Fitting a minibinder to a PilT domain protein

A surface that mixes oily and charged side chains poses a chemical problem: a binder must cover the nonpolar parts without stripping water from charges it cannot pair. The target here, a PilT domain protein from Spirochaetia, presents such a surface on its helices, and the binder is a helical protein of 67 residues. All structures and binding effects below are computed, so however reasonable they look, none is a measurement.

Target sequence: MKRILIDTNIILDYLMNRDPFFENSKKIIDLCVNNIIECYIAAHTITNLFYILRKYYSYSERKEIILELYKIFTIIPIDDKKINLVLIDKDCKDIEDGLQIECAKEYDLDYIVTRNTSDFFNSKIKAIEHNIFITLIE

Starting binder: MSEEAERLAKQVLQEIRDIEEHGSPAIRLLMVLVPLARVDKEVARRLVEEFVKRNPRYRKKLEKFLQ

Structure prediction before any mutation:
Amino acid sequence: MKRILIDTNIILDYLMNRDPFFENSKKIIDLCVNNIIECYIAAHTITNLFYILRKYYSYSERKEIILELYKIFTIIPIDDKKINLVLIDKDCKDIEDGLQIECAKEYDLDYIVTRNTSDFFNSKIKAIEHNIFITLIE
Amino acid sequence: MSEEAERLAKQVLQEIRDIEEHGSPAIRLLMVLVPLARVDKEVARRLVEEFVKRNPRYRKKLEKFLQ
Repeated sequence: MKRILIDTNIILDYLMNRDPFFENSKKIIDLCVNNIIECYIAAHTITNLFYILRKYYSYSERKEIILELYKIFTIIPIDDKKINLVLIDKDCKDIEDGLQIECAKEYDLDYIVTRNTSDFFNSKIKAIEHNIFITLIE
Repeated sequence: MSEEAERLAKQVLQEIRDIEEHGSPAIRLLMVLVPLARVDKEVARRLVEEFVKRNPRYRKKLEKFLQ
């Protein structure tokens, strides 16, 4: 069973029905729900989703939506060690992507599944596009 | 029914099909039902009633749309 970190953008594309990425993002989520793959997200993904959805959903509605997501994923915590590693890394261009990389490293995951592997170019954990990952599982 | 309600109802029906045919999670259904209920509460209620009759395990999760 593959153990993967799901990039925040995959979840956003799924939740917000964002074309052209929605269909592949939905397939990844369905694989998680059916226990075909073991799915992880970094803890800061939860707070990012809560913030982004605030323009469309009330506080209680956002809690309800995110509790449903919580049932699907294992949450990897963010601690000061991971934050420090990201901040001192001269190759890190985006702290949120850097924190996802450190979470995937800590749990020794098989892949980071994303729609744009260039965002993860320096990751020890291999990044793979969701469309390509789906072909590996089929 | 307004054009907006009709568009959202069509999306609700698609999400219901995904749950029933593919075992999809109810997350997307919730995301579309909330705005539909704001535009047309009665349409949302009827769609949820039909869905929970076929799928009783979802009644508690969706009961706020049945009121």

Each mutant is made from, and compared with, the current lead, the best design so far. At first this is the starting binder.

Problem: What follows from swapping Ser24 to Gln in a binder loop?

Solution: Predicted binding is weaker. Serine hydrogen-bonds to target Lys26 and Asp30, whereas glutamine keeps the bond to Asp30 but only rests against Lys26. A short side chain whose hydroxyl both donates and accepts probably fits this spot better. Ser24 stays.

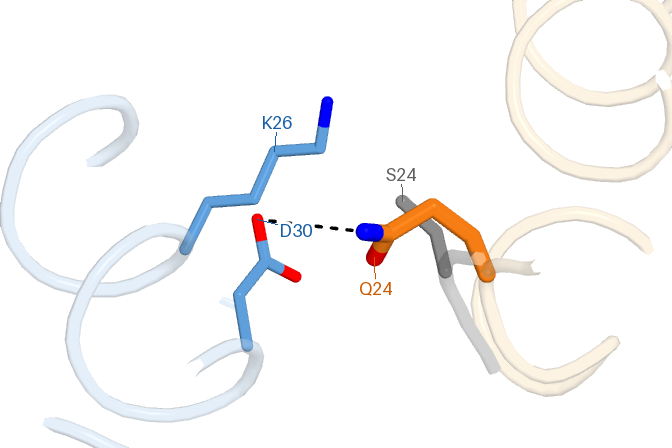
Ser24 to Gln, with the old side chain gray, the new one orange, and target Lys26 and Asp30 blue. The close-ups each come from a single predicted structure, whose polar contacts are dashed; only those that persist from model to model count as bonds in the text.

Problem: How does Lys64 to Val, in the binder's fourth helix, fare?

Solution: It gives a predicted loss and is dropped. Lysine forms a salt bridge with target Glu64, while the short, neutral valine finds no lasting partner. Binder Leu30 also loses its packing on that glutamate. The missing charge pair is the likely cause.

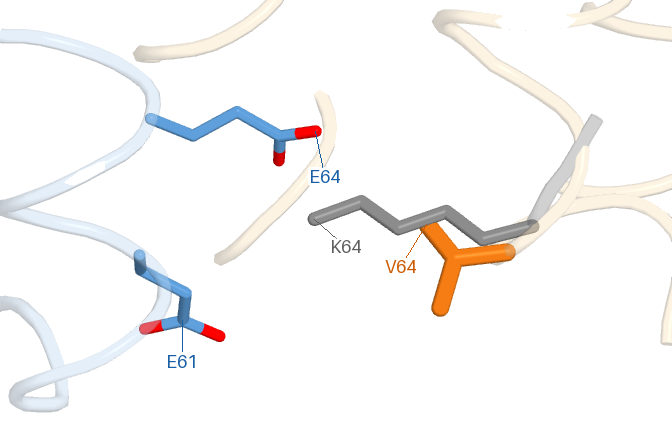
Lys64 to Val, shown with target Glu61 and Glu64.

Problem: What if Leu30 to Lys, in the binder's second helix, accompanies Lys64 to Ala?

Solution: Computed binding goes down. The new Lys30 takes over the salt bridge to target Glu64, which alanine cannot make. However, binder Ile27 stops packing on target Tyr14 and Leu69, and binder Lys61 on target Glu68. Relocating the charge seems to disturb its surroundings, and neither swap is kept.

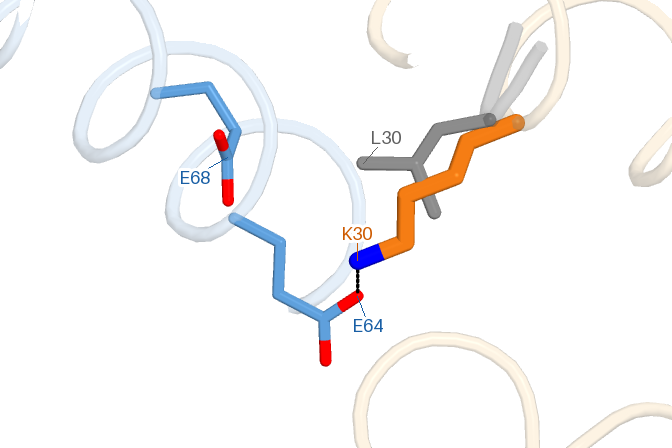
Leu30 to Lys, shown with target Glu64 and Glu68.

Problem: What is the effect of Val34 to Phe in the binder's second helix?

Solution: Predicted binding is stronger, and this mutant becomes the current lead. Valine lies against target Tyr57 and Glu61; phenylalanine also reaches Glu64 and Ile65, although binder Leu30 loses contact with Glu64. The larger ring plausibly covers more nonpolar surface, including the carbon stems of the glutamates.

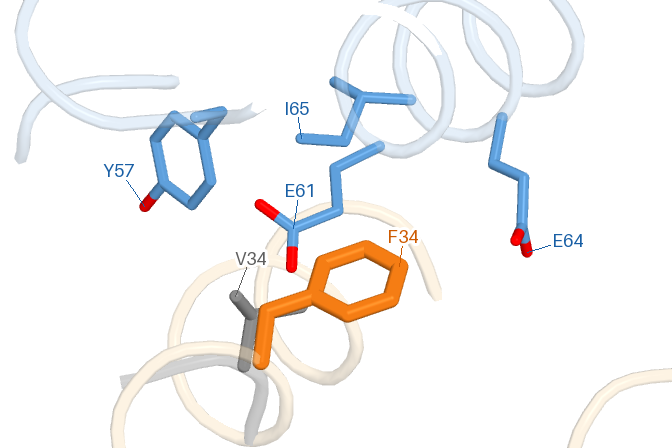
Val34 to Phe among target Tyr57, Glu61, Glu64 and Ile65.

Problem: How do Arg28 to Tyr and Phe34 to Tyr, both in that helix, perform together?

Solution: They bring a large predicted loss and are discarded. Arg28 packs against target Tyr14 and Leu15 and hydrogen-bonds to the Leu15 backbone; its replacement keeps only Tyr14. Binder Tyr34 hydrogen-bonds to target Glu64 but leaves Ile65. Binder Pro35 gains contact with target Tyr57, while binder Ser24 loses its hydrogen bonds and Asp18 its packing on target Lys26. Either swap, or both, could be responsible.

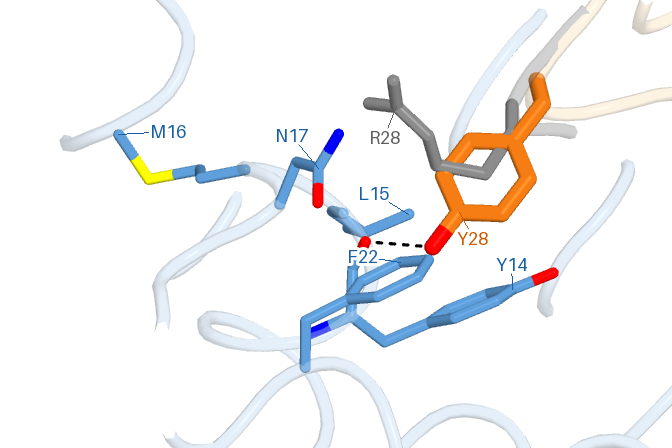
Arg28 to Tyr near target Tyr14, Leu15 and Phe22.

Problem: What comes of Met31 to Ile with Arg38 to His, also in the binder's second helix?

Solution: Computed binding is about the same. Like methionine, isoleucine sits against target Leu15, Tyr57 and Ile65, suggesting that either oily side chain serves. Arg38's salt bridge to target Glu61 and hydrogen bond to the Tyr56 backbone give way to a histidine hydrogen bond with Glu61, which may partly compensate. The current lead stands.

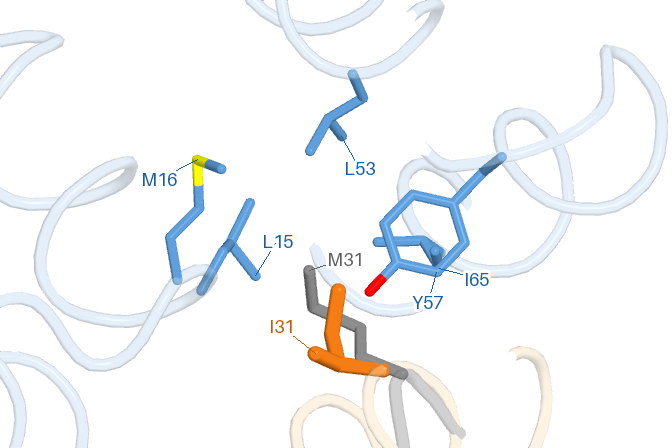
Met31 to Ile, shown with target Leu15, Tyr57 and Ile65.

Problem: What happens when Asp18 to Lys, in the binder's first helix, joins Arg28 to Phe?

Solution: The pair is computed to be strongly unfavorable and is rejected. The mutant cannot be placed reliably on the target, so only the old contacts offer clues. Asp18 forms a salt bridge with target Lys26, which a lysine might repel, and phenylalanine cannot supply arginine's hydrogen bond to the target Leu15 backbone. Their separate effects are unknown.

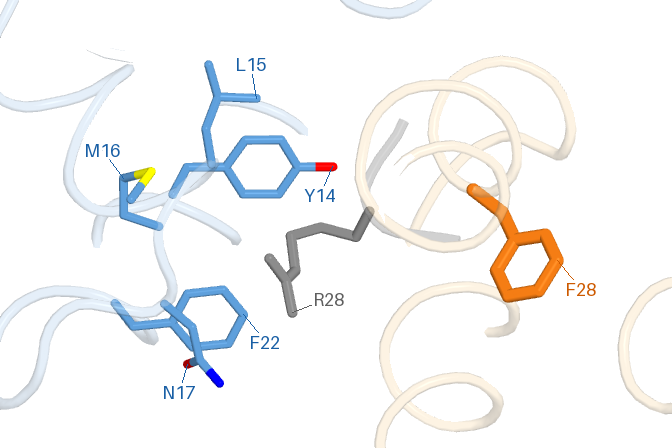
Arg28 to Phe, laid onto the earlier design's pose, with target Tyr14, Leu15 and Phe22.

Problem: How does the binder respond to Phe34 to Met?

Solution: Predicted binding hardly changes. Methionine reaches the same target residues, Tyr57, Glu61, Glu64 and Ile65, and binder Leu30 gains packing on target Glu64 and Glu68. Nonpolar reach thus appears to matter more here than an aromatic ring. Phe34 remains.

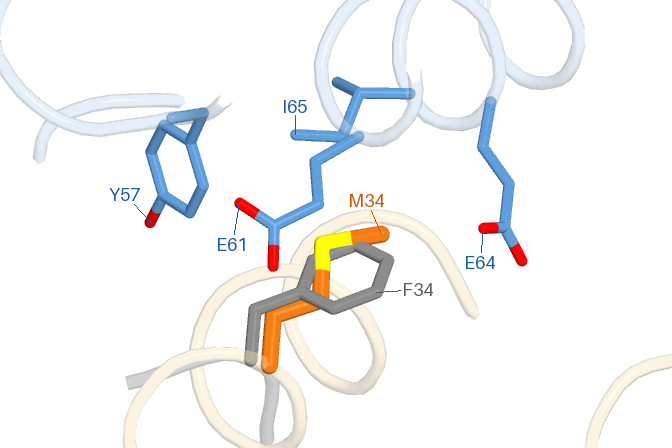
Phe34 to Met among target Tyr57, Glu61, Glu64 and Ile65.

Problem: What does Pro25 to Ser do in the loop before the binder's second helix?

Solution: Computed binding goes up, and Ser25 enters the current lead. Proline packs against target Val33 and Ile72, whereas serine only grazes these, Tyr14 and Asp30. Those contacts do not explain the result. The backbone of binder His22 does gain a hydrogen bond to target Asn34, so a more flexible loop may settle better.

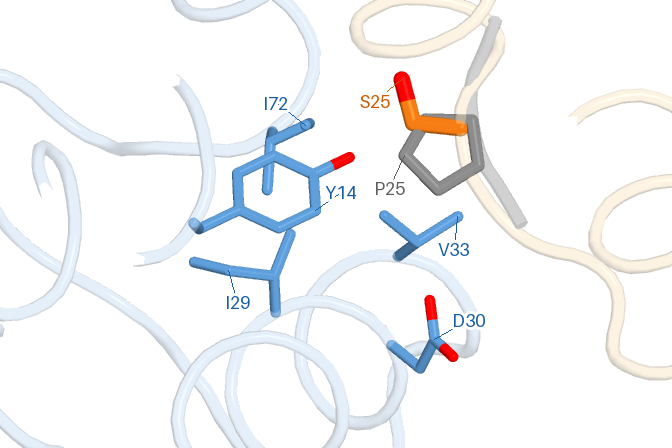
Pro25 to Ser near target Tyr14, Asp30, Val33 and Ile72.

Problem: What is the outcome of Gln14 to Lys in the binder's first helix?

Solution: The swap is computed to be roughly neutral and is not adopted. Glutamine has no persistent contact with the target, and lysine merely brushes target Phe22. The position probably lies too far out to matter much.

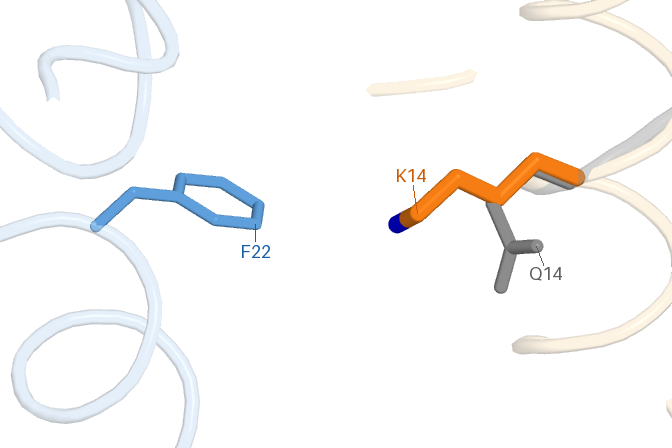
Gln14 to Lys, shown with target Phe22.

Problem: Back in the binder loop, how does Ser24 to Ile fare?

Solution: It is predicted to destabilize the complex, so serine is retained. Isoleucine leans on target Asp30 but cannot replace the hydroxyl's bonds to Asp30 and Lys26. Binder His22 loses its bond to target Asn34, and binder Asp18 its packing on target Lys26. Together with the glutamine mutant, this suggests a need for a small polar side chain.

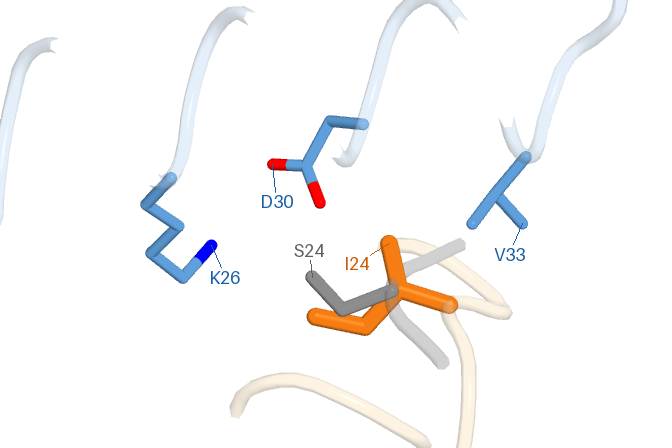
Ser24 to Ile beside target Lys26, Asp30 and Val33.

Problem: What follows from Leu13 to Arg in the binder's first helix?

Solution: Predicted binding stays about level. Neither side chain keeps contact with the target, so the added charge presumably has no partner there. Binder Ile27 loses its packing on target Tyr14 without evident cost. Leu13 stays.

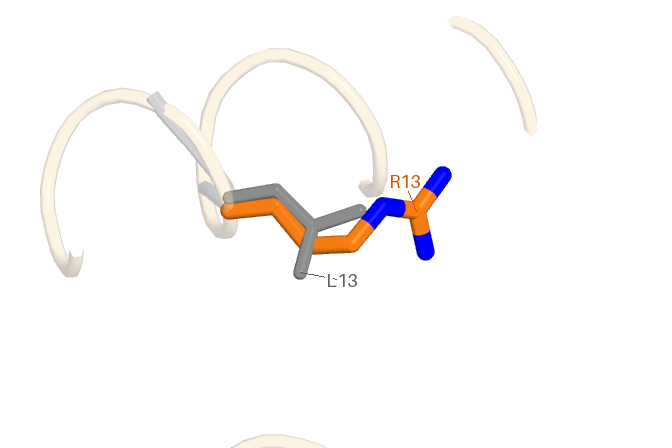
Leu13 to Arg, with no target residue near enough to draw.

Problem: How does Lys61 to His, in the binder's fourth helix, compare?

Solution: There is no clear predicted gain or loss. Lysine forms a salt bridge with target Glu68 but sits near the like charge of target Lys71. Histidine hydrogen-bonds to both and preserves the packing on Glu68. Giving up an attraction and a repulsion together may even out. The current lead is unchanged.

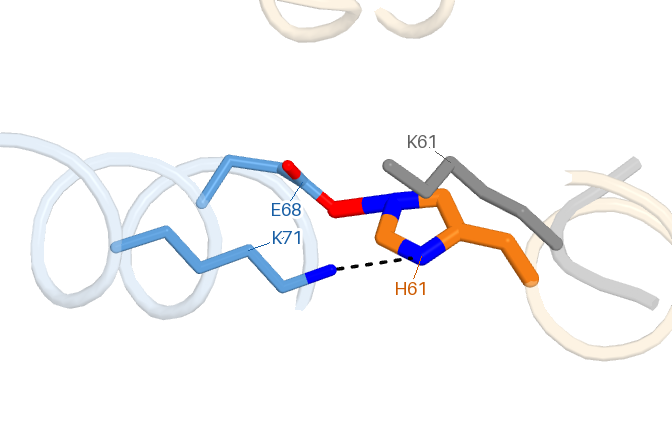
Lys61 to His beside target Glu68 and Lys71.

Problem: What results from Ile27 to Asp plus Leu30 to Lys in the binder's second helix?

Solution: Predicted binding is far weaker, and both swaps are dropped. No trustworthy arrangement of the complex emerges. In the current lead, Ile27 nestles against target Tyr14, Glu68 and Leu69, and Leu30 against target Glu68. Burying aspartate among oily groups beside a glutamate is probably costly, though this mutant does not isolate that effect.

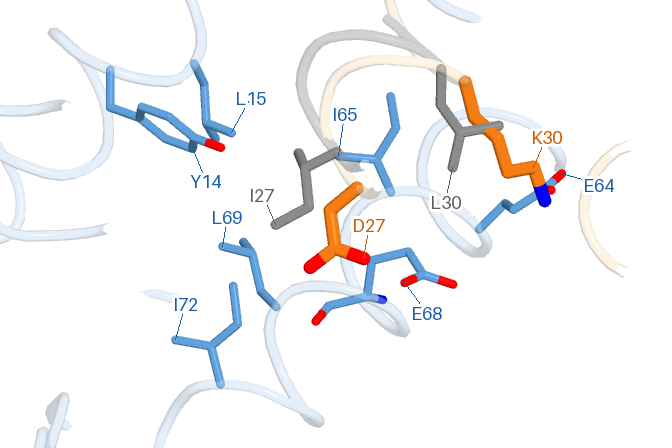
Ile27 to Asp and Leu30 to Lys, laid onto the earlier design's pose, with target Tyr14, Glu64, Glu68 and Leu69.

Problem: What do His22 to Leu, in the binder's first helix, and Pro35 to Gln, in its second, do together?

Solution: They yield a predicted gain, and both join the current lead. Leu22 keeps histidine's hydrogen bond to target Asn34, which uses the binder backbone. Where proline only skims target Tyr57, glutamine packs against it and hydrogen-bonds to it. Removing a proline may also steady the helix, but neither swap can be credited alone.

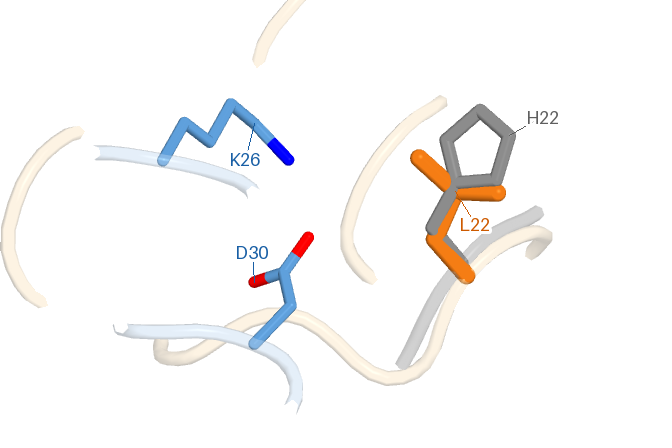
His22 to Leu, shown with target Lys26 and Asp30.

Problem: What is the effect of swapping binder Lys61 to Gln?

Solution: Computed binding is essentially unchanged, and lysine stays. A hydrogen bond to target Glu68 replaces the salt bridge and packing, and the positive charge near target Lys71 disappears. As with histidine, these changes may cancel.

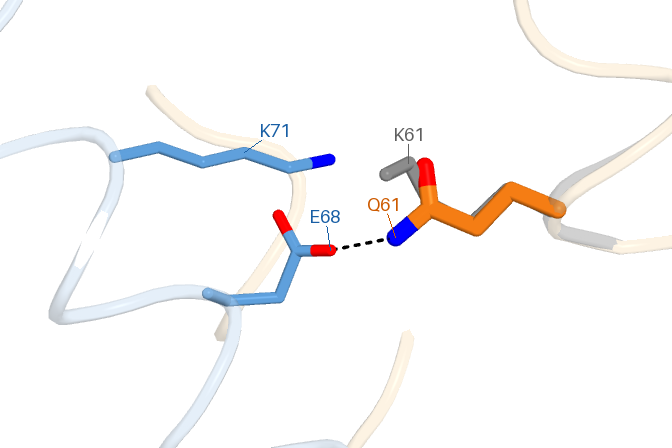
Lys61 to Gln beside target Glu68 and Lys71.

The best design overall carries His22 to Leu, Pro25 to Ser, Val34 to Phe and Pro35 to Gln. Its predicted binding is far stronger than that of the starting binder, and its interface is modelled with confidence.

Final binder: MSEEAERLAKQVLQEIRDIEELGSSAIRLLMVLFQLARVDKEVARRLVEEFVKRNPRYRKKLEKFLQ

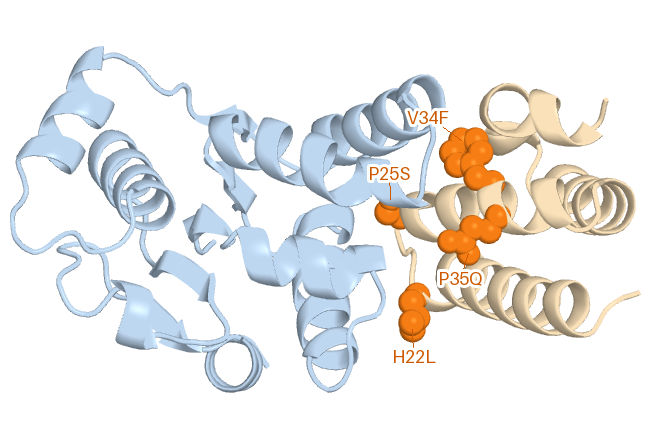
The final complex, with the target pale blue, the binder pale orange, and side chains that differ from the start as orange spheres.

Against this target, the predictions favor a nonpolar center on the binder's second helix. Ile27, Met31 and Phe34 together cover target Tyr14, Leu15, Tyr57, Ile65 and Leu69. Binder position 34 does best with a large hydrophobic side chain, phenylalanine or methionine, and position 31 appears to accept isoleucine.

Around that center, they favor matched polar partners: binder Ser24 for target Lys26 and Asp30, and binder Lys64 for target Glu64. The modelled interface also pairs binder Asp18 with target Lys26, binder Arg28 with the target Leu15 backbone, binder Gln35 with target Tyr57, and binder Arg38 with target Glu61, though none of these is tested alone. In the binder, serine is preferred to proline at 25, Leu22 and Gln35 are favored as a pair, and positions 13, 14 and 61 tolerate the swaps tried.

The predictions argue against enlarging binder Ser24 or removing the charge of Lys64. With the caution that paired swaps require, they also argue against aromatic replacements for Arg28 and against charged side chains at binder positions 27 and 30.